Side-chain swaps in a nanobody designed against a bacterial GatB/YqeY domain-containing protein

Target sequence: MTQTVKDIFYERRRTMSLKERILADIKEAMKRKDQDTVDVLRFTHSEIRRGEIDSRQDYTDDDIIKVLKKGIKSREESMLMYEKGERPDLVEKDRRDIAILQKYLPQQLSIAEIESIVAKIIAEKGLSEPKHMGVIMGIVMKEYGSQVDGKTVQEVARIQLSK

Starting nanobody sequence: EVQLVESGGGLVQPGGSLRLSCAASDYSIKDIVMGWYRQAPGKGREFVAAIRWDGRTAYADSVKGRFTISRDNSKNTVYLQMNSLRAEDTAVYYCAAADVSVGSKIYWGQGTQVTVSS

A model of the two together, with the target as the first chain:
């Protein structure tokens, strides 16, 4: 593959929507007979389609990120049950599924990064009282919502507001 | 706090059927994983079935094909339909909810007795 052809290939993938990437990756997984990836992504695409039908709107990349995060959270929850029920076979299946879905998520912020962001908002905007929780959450989720878990942000903010 | 209340247990003959219900209060189940476990006398708690918010299910091998887990989000309730019951299905059945949002917790109901006996 020449350098120009490589450049065209990488640029096309970068400009694809998340939905287009998922559909393309299903086809590639079928060609290489990666049934685990096919199953996970087909199920995810079915969830996207169901949500689009219910809302009567095409999903954006942000909407698709929410579907992916919910799918990961749900598998983490079932892993808790499977661990409690001593089913490591089902735990491992969910772990593999999560790894597949994580490839489509934007880089997630660490707890340390979330702590820094929340502390900065509190200091710069004078939002140092527990009653400011909603305002802090609104700011963080608007700017970083695709990169954070909302309950994690709330817990970080609660701790910092109690100082 | 999630509170789970099971119902529908009882005495049934081998080959019979029962439907267990688990009603949740103070918490919506539409976005979490729900499940059933059972504990026979003198044994540990055994996984029976789970259902995710997206409808995907998992079953213990011993109940596959005989038991069906389902949910009705409008009633905030999960069900376990138990068909072709056997003596070895005798146990206390527990409803469970898993939440990984804070602290990764499993919430348990009080249990309902199922006895399969002639």
């Amino acid at each position: 593959m020449t350098q120009t052809v490589k450049d065209i290939f990488y640029e096309r993938r970068r400009t694809m929507s998340l939905k287009e990437r998922i559909l393309a990756d299903i086809k590639e997984a079928m060609k290489r007979k990666d049934q685990d990836t096919v199953d996970v992504l087909r199920f995810t695409h079915s969830e996207i389609r169901r949500g689009e039908i219910d809302s009567r709107q095409d999903y954006t990349d942000d909407d698709i990120i929410k579907v992916l995060k919910k799918g990961i959270k749900s598998r983490e929850e079932s892993m808790l049950m499977y661990e409690k029920g001593e089913r490591p076979d089902l735990v491992e299946k969910d772990r593999r599924d999560i790894a597949i879905l994580q490839k489509y998520l934007p880089q997630q912020l660490s707890i340390a990064e979330i702590e820094s962001i929340v502390a900065k908002i509190i200091a710069e905007k004078g939002l140092s009282e527990p009653k400011h929780m909603g305002v802090i959450m609104g700011i963080v989720m608007k700017e970083y919502g695709s990169q954070v878990d909302g309950k994690t942000v709330q817990e970080v903010a609660r701790i910092q507001l109690s100082k | 706090e999630v509170q789970l209340v099971e119902s529908g247990g009882g005495l049934v003959q081998p080959g019979g059927s029962l439907r267990l219900s688990c009603a949740a209060s103070d918490y919506s189940i539409k976005d979490i994983v729900m499940g059933w476990y059972r504990q026979a006398p003198g044994k540990g708690r055994e996984f029976v079935a789970a259902i995710r918010w997206d409808g995907r299910t998992a079953y213990a091998d011993s109940v596959k094909g005989r038991f069906t887990i389902s949910r009705d989000n409008s009633k905030n309730t999960v069900y376990l339909q138990m068909n072709s019951l056997r003596a070895e299905d005798t146990a206390v059945y527990y409803c469970a909810a898993a939440d990984v949002s804070v602290g990764s917790k499993i919430y348990w109901g009080q249990g309902t007795q199922v006895t399969v006996s002639s």

The site was largely helical and centred on target residues Lys70 to Gly85, with Phe43, Glu47, Lys93 and Asp94 alongside. The binder's CDR1 and CDR2 lay toward Lys70, Ser74 and Phe43, its CDR3 covered Glu77, Leu80 and Met81, and its framework met Tyr82, Lys84 and Gly85. Numbering is sequential along each chain and follows no antibody scheme. All structures and effects were predicted, and no binding was measured. Each variant was made from, and compared with, the best design up to that point, called the parent sequence.

(1) If S104N is tested, it should come out level with the parent sequence. Both serine and asparagine at this CDR3 position rested against target Leu80, whose side chain offers no hydrogen-bonding partner to either. Binder Trp53 lost its packing on target Glu47 at no evident cost. The swap was not kept.

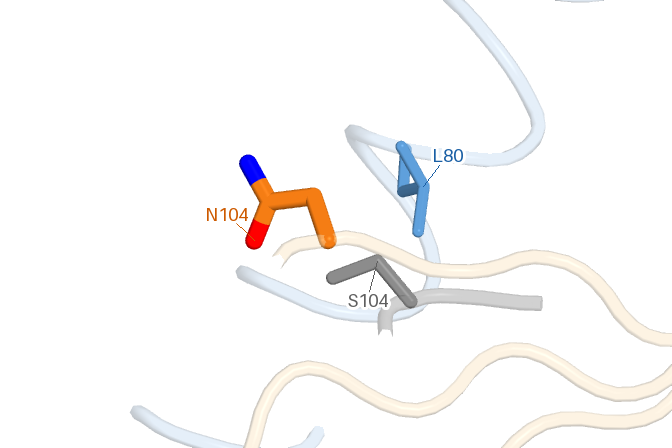
The S104N swap beside target Leu80, with the old side chain gray, the new one orange and target residues blue. Dashes in these pictures mark polar contacts in a single prediction; the text goes by what most predictions agree on, which may be fewer bonds.

(2) For the G35S/Y59W/S104K/I106Q variant, binding probably persists unchanged. Binder Lys104 and Gln106 still lay on target Leu80, although position 106 let go of Lys84, and Ser35 only grazed Met81. Binder Trp59 and Tyr37 gained hydrogen bonds involving the backbone, to target Arg87 and Gly85 respectively, while binder Val33 lost Ser74 and Glu77. Gains and losses may have cancelled, and the parent sequence stayed.

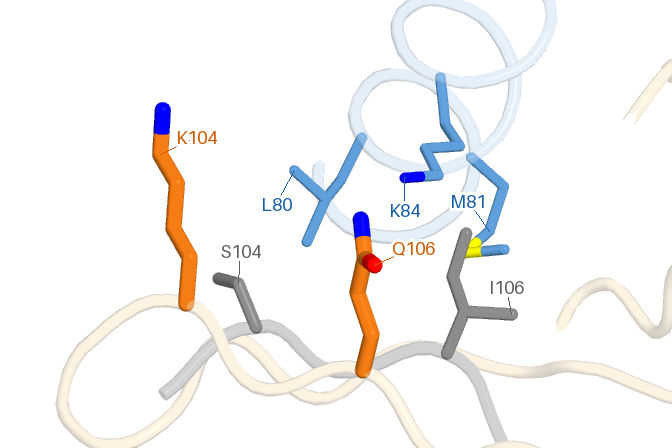
I106Q and S104K with target Leu80, Met81 and Lys84.

(3) With the parent sequence as the baseline, A96M lowered predicted affinity. Alanine at the base of CDR3 had hardly reached target Met81, and methionine packed against it. However, binder Arg52, Trp53 and Trp108 lost their packing on target Ser78, Glu47 and Lys84, respectively. The added bulk may have disturbed the seating of the binder, and the swap was dropped.

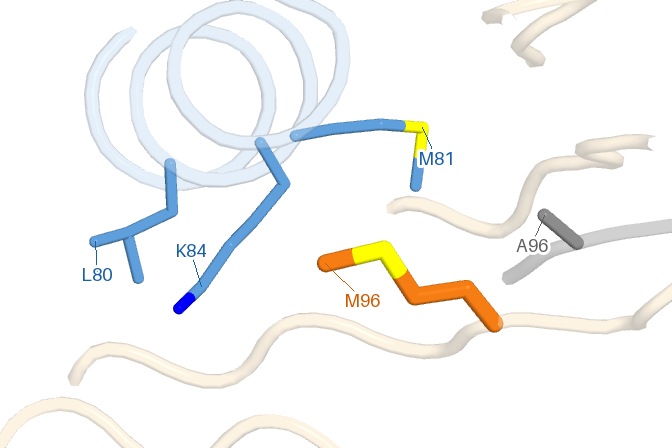
A96M with target Leu80, Met81 and Lys84.

(4) If W53Q/A98N/S104M/I106Q is tested, it should fall behind the parent sequence. The binder's Trp53 in CDR2 had spanned target Glu47, Lys70 and Ser74, hydrogen-bonding to the last, whereas glutamine merely packed on Ser74. Binder Asp31 also lost its salt bridge to target Lys70. New hydrogen bonds from binder Asn98 to the Glu77 backbone and from Gln106 to Lys84 apparently did not compensate. Loss of the broad ring was a plausible cause, though not an isolated one, and the variant was discarded.

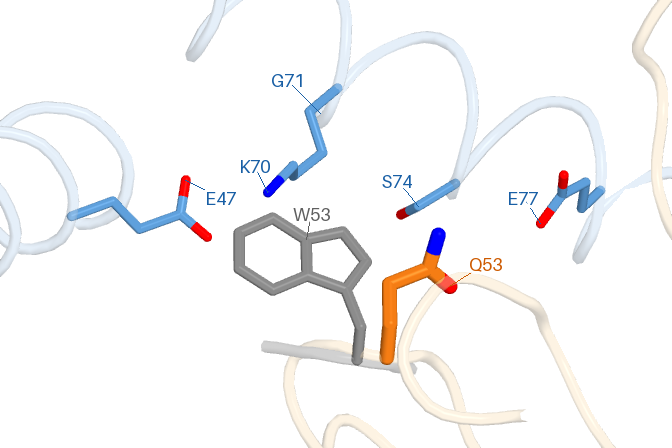
W53Q with target Glu47, Lys70, Gly71, Ser74 and Glu77.

(5) For the G35A/R52L/D54S variant, binding probably deteriorates sharply. In the parent sequence, binder Arg52 lay along target Ser74, Arg75 and Ser78 and formed a salt bridge with Asp94, while binder Asp54 rested on Phe43. The variant could not be placed reliably on the target, so its contacts were unknown. Leucine may have suited that polar patch poorly, but the three swaps could not be separated, and none was retained.

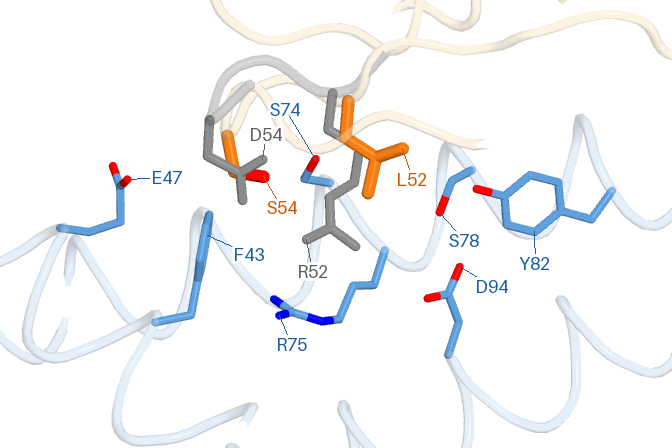
R52L and D54S laid onto the earlier design's pose, with target Phe43, Ser74, Arg75, Ser78 and Asp94.

(6) Relative to the parent sequence, D31Y/W53D/V100H/S101W reduced predicted affinity. Binder Tyr31 gave up the salt bridge to target Lys70, and Asp53 kept the hydrogen bond to Ser74 but none of the tryptophan's packing. In CDR3, Val100 had nestled among target Lys73, Glu76, Glu77 and Leu80; histidine instead made a backbone hydrogen bond with Lys151, which Trp101 only brushed. Contacts thus thinned in all three loops, and the variant was set aside.

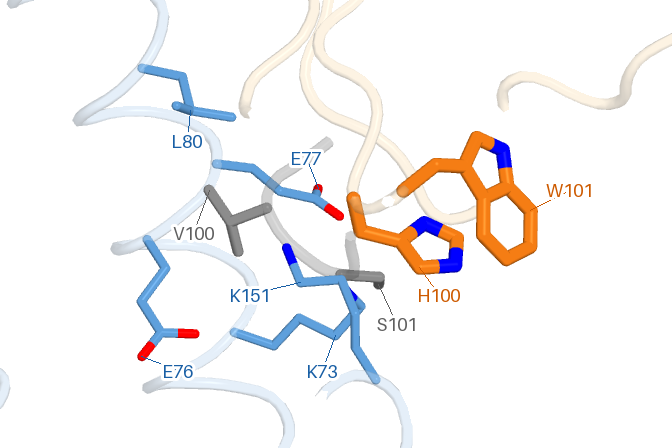
V100H and S101W with target Lys73, Glu76, Glu77, Leu80 and Lys151.

(7) If G35H is tested, it should trail the parent sequence. Histidine at the end of CDR1 packed on target Met81 and Tyr82, where glycine had made almost no contact. Binder Val33 lost Ser74 and Glu77, while Tyr37 gained Gly85. Variant 2 had shown a similar shift without penalty, so the contacts did not fully explain the result, although the ring may have crowded the interface. Glycine was retained.

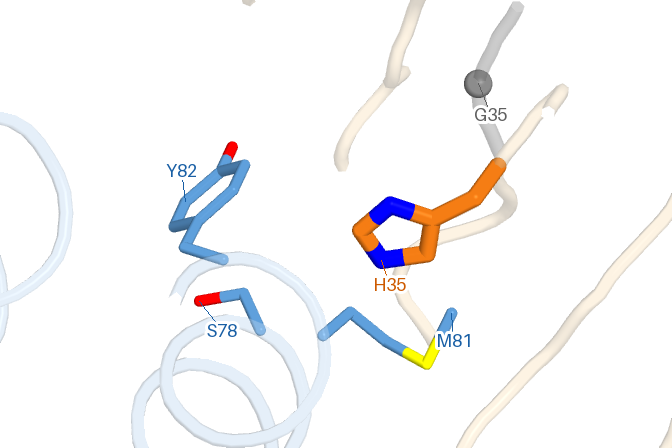
G35H with target Ser78, Met81 and Tyr82.

(8) For the R56Y variant, binding probably improves. Binder Arg56 in CDR2 had packed on target Phe43 but sat close to Arg75 and Lys93, both positively charged like itself. Tyrosine preserved the packing without the charge, so relief of repulsion was the likely benefit. The gain came even though binder Arg52 lost its salt bridge to target Asp94. This variant became the parent sequence.

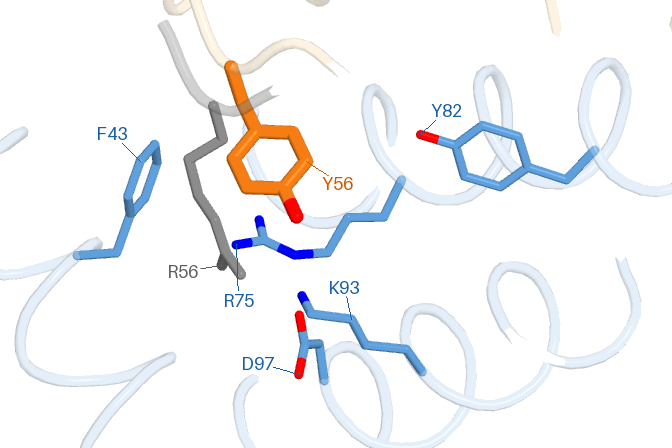
R56Y with target Phe43, Arg75, Tyr82, Lys93 and Asp97.

(9) Against the new parent sequence, I32R/M34Y/D54H/A97L kept predicted affinity at baseline. Binder Arg32 turned a packing contact with target Glu77 into a salt bridge, and His54 left Phe43 to hydrogen-bond with Glu47 and lie against Arg50. Binder Tyr34 and Leu97 scarcely met the target. The polar gains may have been offset as binder Val33 came off Met81, Val100 came off Leu80 and Asp99 lost a salt bridge to Lys151. Nothing was carried forward.

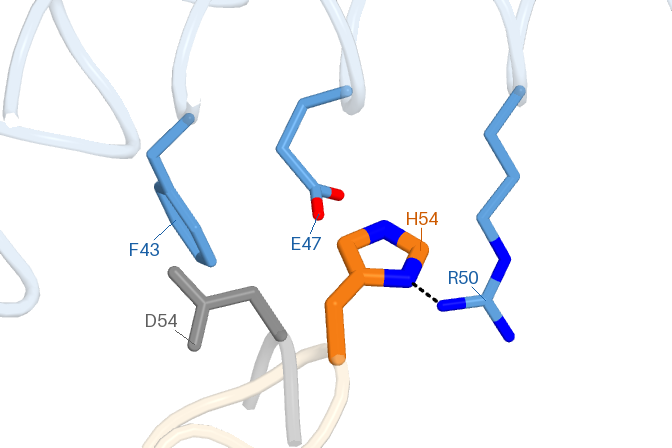
D54H with target Phe43, Glu47 and Arg50.

(10) If V33P/W53Y/D99T is tested, it should come out ahead of the parent sequence. Binder Trp53 had by then packed only on target Lys70, whereas tyrosine covered Lys70, Gly71 and Ser74. Binder Pro33 kept Glu77 and Ser78, fewer partners than valine had, but may have stiffened CDR1. Thr99 removed a negative charge beside target Glu77, at the price of the Lys151 salt bridge, and neighbouring Val100 gained a backbone hydrogen bond with Glu77. No single swap could be credited, and all three entered the parent sequence.

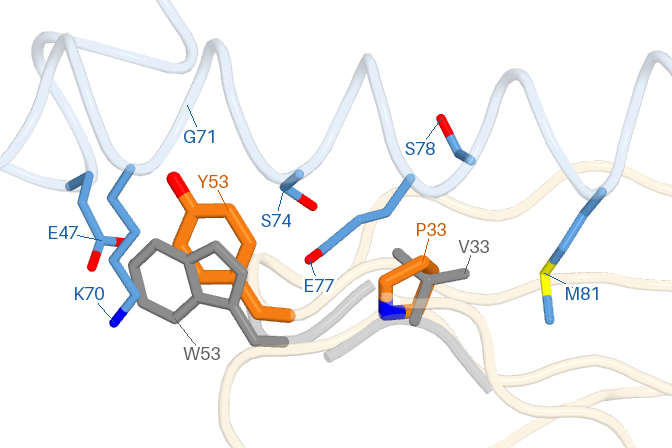
V33P and W53Y with target Lys70, Gly71, Ser74, Glu77, Ser78 and Met81.

(11) For the I32A/V102G/S104P variant, binding probably stays as it was. Binder position 32 only skimmed target Glu77 with either side chain, position 102 had no lasting partner, and Pro104 rested on Leu80 as serine had. The two trimmed side chains seemed to have contributed little. The parent sequence was unchanged.

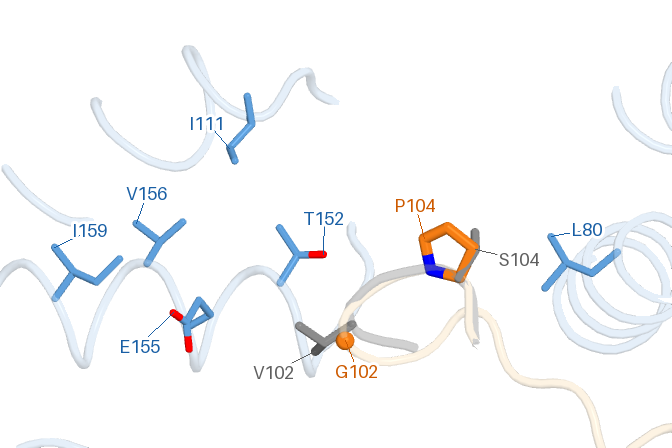
V102G and S104P with target Leu80, Ile111, Thr152, Glu155, Val156 and Ile159.

(12) With the parent sequence as the baseline, S28T/K30S/S104P left predicted affinity about the same. Binder positions 28 and 30 in CDR1 made no stable contact before or after, and proline again substituted for serine on target Leu80. These swaps were not adopted here.

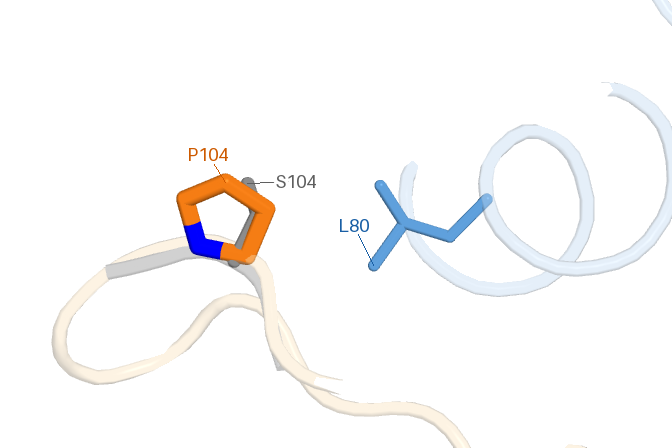
S104P with target Leu80.

(13) If A58S/A98F/I106L is tested, it should finish behind the parent sequence. Binder Ser58 added a hydrogen bond to target Tyr82, but CDR3 loosened. Ala98 had fitted against target Glu77, Leu80 and Met81, and phenylalanine lost Glu77. Leu106 gave up the isoleucine's packing on Leu80 and Lys84, while binder Ser101 and Ser104 lost Lys73 and Leu80, respectively. The large ring or the altered branching may have displaced the loop, and the variant was dropped.

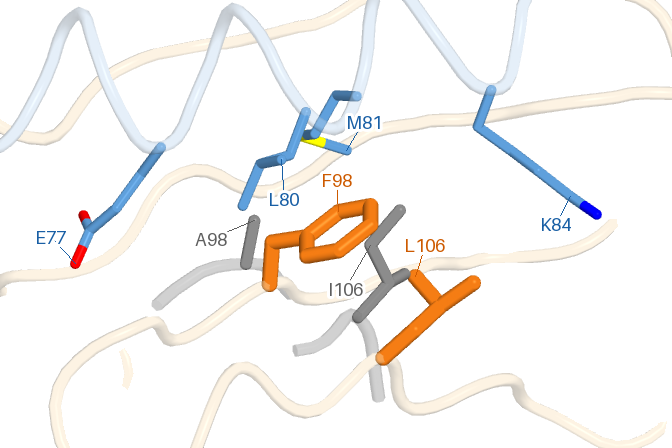
A98F and I106L with target Glu77, Leu80, Met81 and Lys84.

(14) For the S28T/I32A/R52Q/S104P variant, binding probably strengthens. Binder Arg52 had been lying against the like-charged target Arg75. Neutral glutamine, which both donates and accepts hydrogen bonds, bonded to target Ser78, Tyr82 and Asp94. Binder Ala50 also gained packing on Tyr82, and Tyr53 on Phe43. The other three swaps had appeared in variants 11 and 12 without benefit, which pointed to R52Q, although it was never tried alone. All four were carried into the parent sequence.

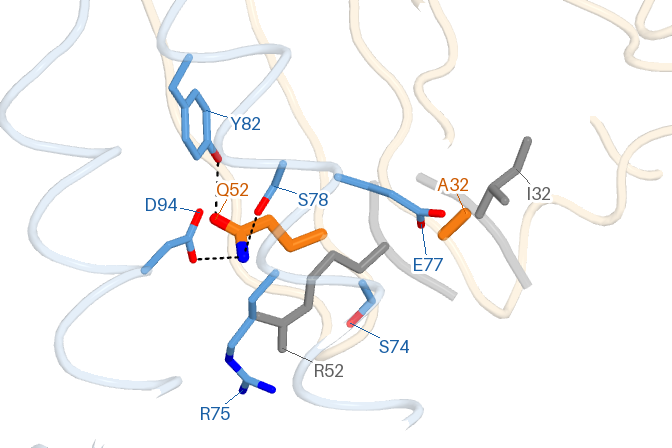
R52Q and I32A with target Ser74, Arg75, Glu77, Ser78, Tyr82 and Asp94.

(15) Compared with that parent sequence, K105R held predicted affinity at baseline. Both side chains at this CDR3 position were long and positive, and both made only glancing contact with target Leu80. Lysine was kept.

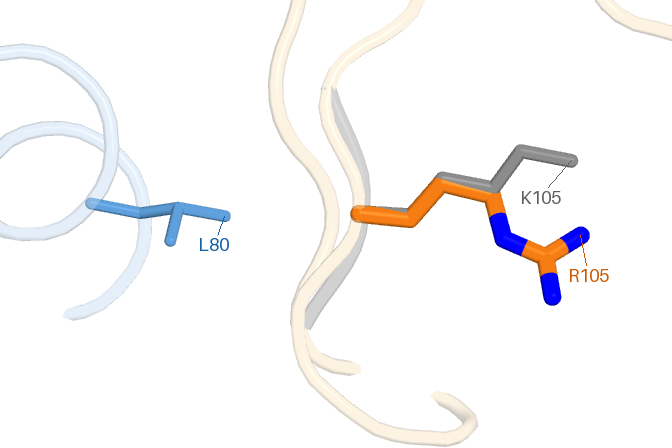
K105R beside target Leu80, with the old binder laid onto the new pose.

(16) If P33R/G35F/Y56L/P104V is tested, it should come out far behind the parent sequence. Binder Arg33 reached target Ser74, Ser78 and Asp94, but abandoned Glu77 and Met81 and brought a positive charge back beside Arg75. Phe35 pressed on target Ser78, Met81 and Tyr82, and binder Gln52 lost its hydrogen bond to Ser78. Leu56 lost the tyrosine's contact with target Lys93, while Val104 stayed on Leu80. Crowding and repulsion plausibly outweighed the new contacts, and the variant was discarded.

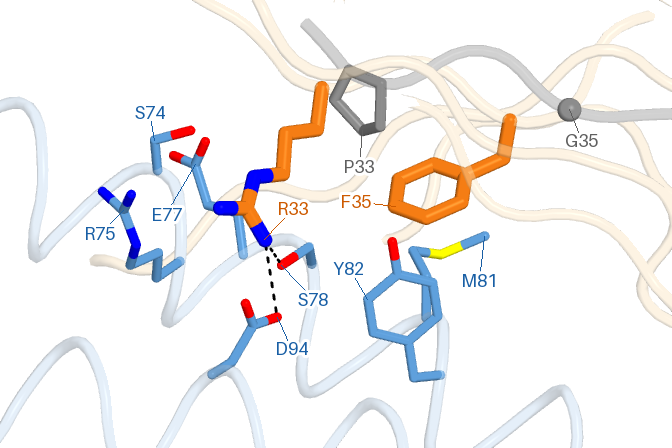
P33R and G35F with target Ser74, Arg75, Ser78, Met81, Tyr82 and Asp94.

(17) For the D31M/A32I/P33L/G35S variant, binding probably weakens greatly. Uncharged Met31 could not maintain the binder's salt bridge to target Lys70, and binder Tyr53 lost that lysine too. Leu33 retained target Ser78 and Met81 but not Glu77. Ile32 and Ser35, both tolerated earlier, remained marginal contacts, so suspicion fell mainly on positions 31 and 33. None of the swaps was kept.

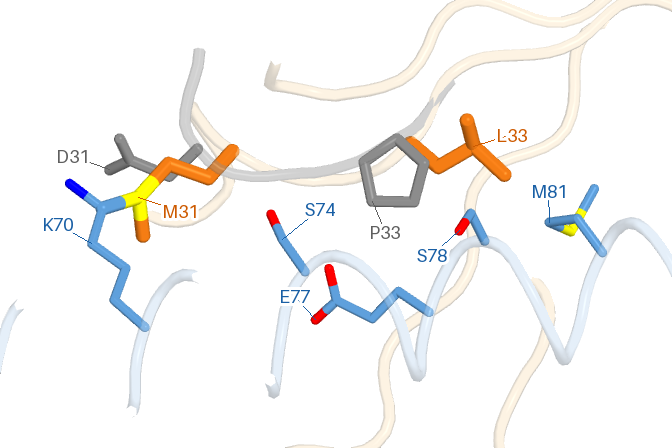
P33L and D31M with target Lys70, Ser74, Glu77, Ser78 and Met81.

(18) With the parent sequence as the baseline, D54T/Y56L/T99Y/S101T lowered predicted affinity. Binder Thr54 still packed on target Phe43 but lacked the salt bridge that aspartate had come to form with Arg75. Leu56 hardly reached target Lys93, and binder Tyr53 exchanged its hydrogen bond to Glu47 for one to Arg75. In CDR3, Tyr99 made only faint contacts, and the hydrogen bond from position 101 moved from target Lys73 to Glu155. A poorer CDR2 fit was one possible cause, and the variant was not retained.

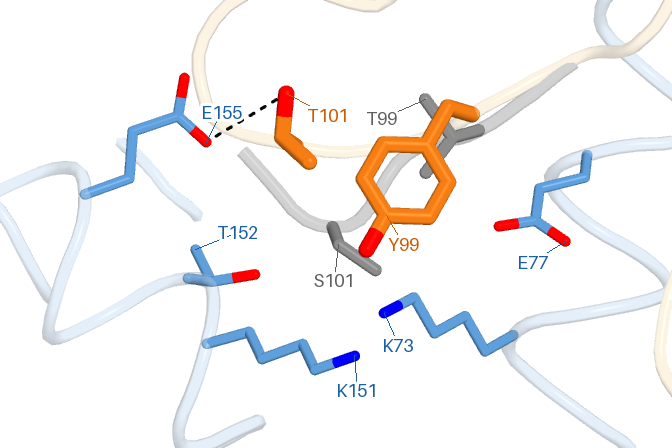
S101T and T99Y with target Lys73, Glu77, Lys151, Thr152 and Glu155, the old binder laid onto the new pose.

The best design overall was variant 14, which carried S28T/I32A/V33P/R52Q/W53Y/R56Y/D99T/S104P relative to the start. It was predicted to bind far better than the starting nanobody, and its interface was modelled with confidence.

Final nanobody sequence: EVQLVESGGGLVQPGGSLRLSCAASDYTIKDAPMGWYRQAPGKGREFVAAIQYDGYTAYADSVKGRFTISRDNSKNTVYLQMNSLRAEDTAVYYCAAATVSVGPKIYWGQGTQVTVSS

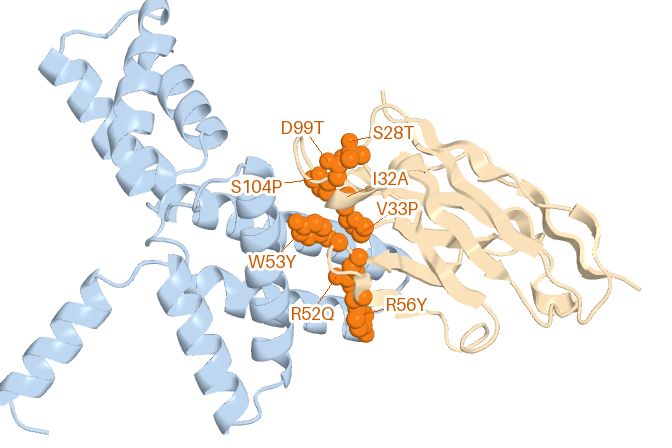
The whole final complex, with the target pale blue, the binder pale orange and side chains that differ from the start as orange spheres.

The predictions favored a CDR2 without positive charge near target Arg75 and Lys93. The clearest evidence was for tyrosine at binder position 56. The preferred design also had glutamine at 52, hydrogen-bonded to target Ser78, Tyr82 and Asp94, and aspartate at 54, paired with Arg75. An aromatic ring at binder 53 covered target Phe43, Glu47, Lys70 and Ser74, and aspartate at 31 paired with Lys70. Every variant that removed that ring or that aspartate fared worse, though always in the company of other swaps.

Over target Glu77, Leu80 and Met81, the predictions favored compact, uncharged binder residues: Pro33, Ala98, Thr99 and Val100, with Ile106 spanning Leu80 and Lys84. The unaltered framework residues Tyr37, Phe47 and Trp108 held the stretch from target Met81 to Gly85. Binder positions 28, 32, 102, 104 and 105 appeared tolerant of the changes tried. The features to avoid were bulk at binder 35 and 96, probably also at 33 and 98, and arginine facing target Arg75. Added contacts did not by themselves improve predicted binding, and close fit with compatible charge appeared to matter more.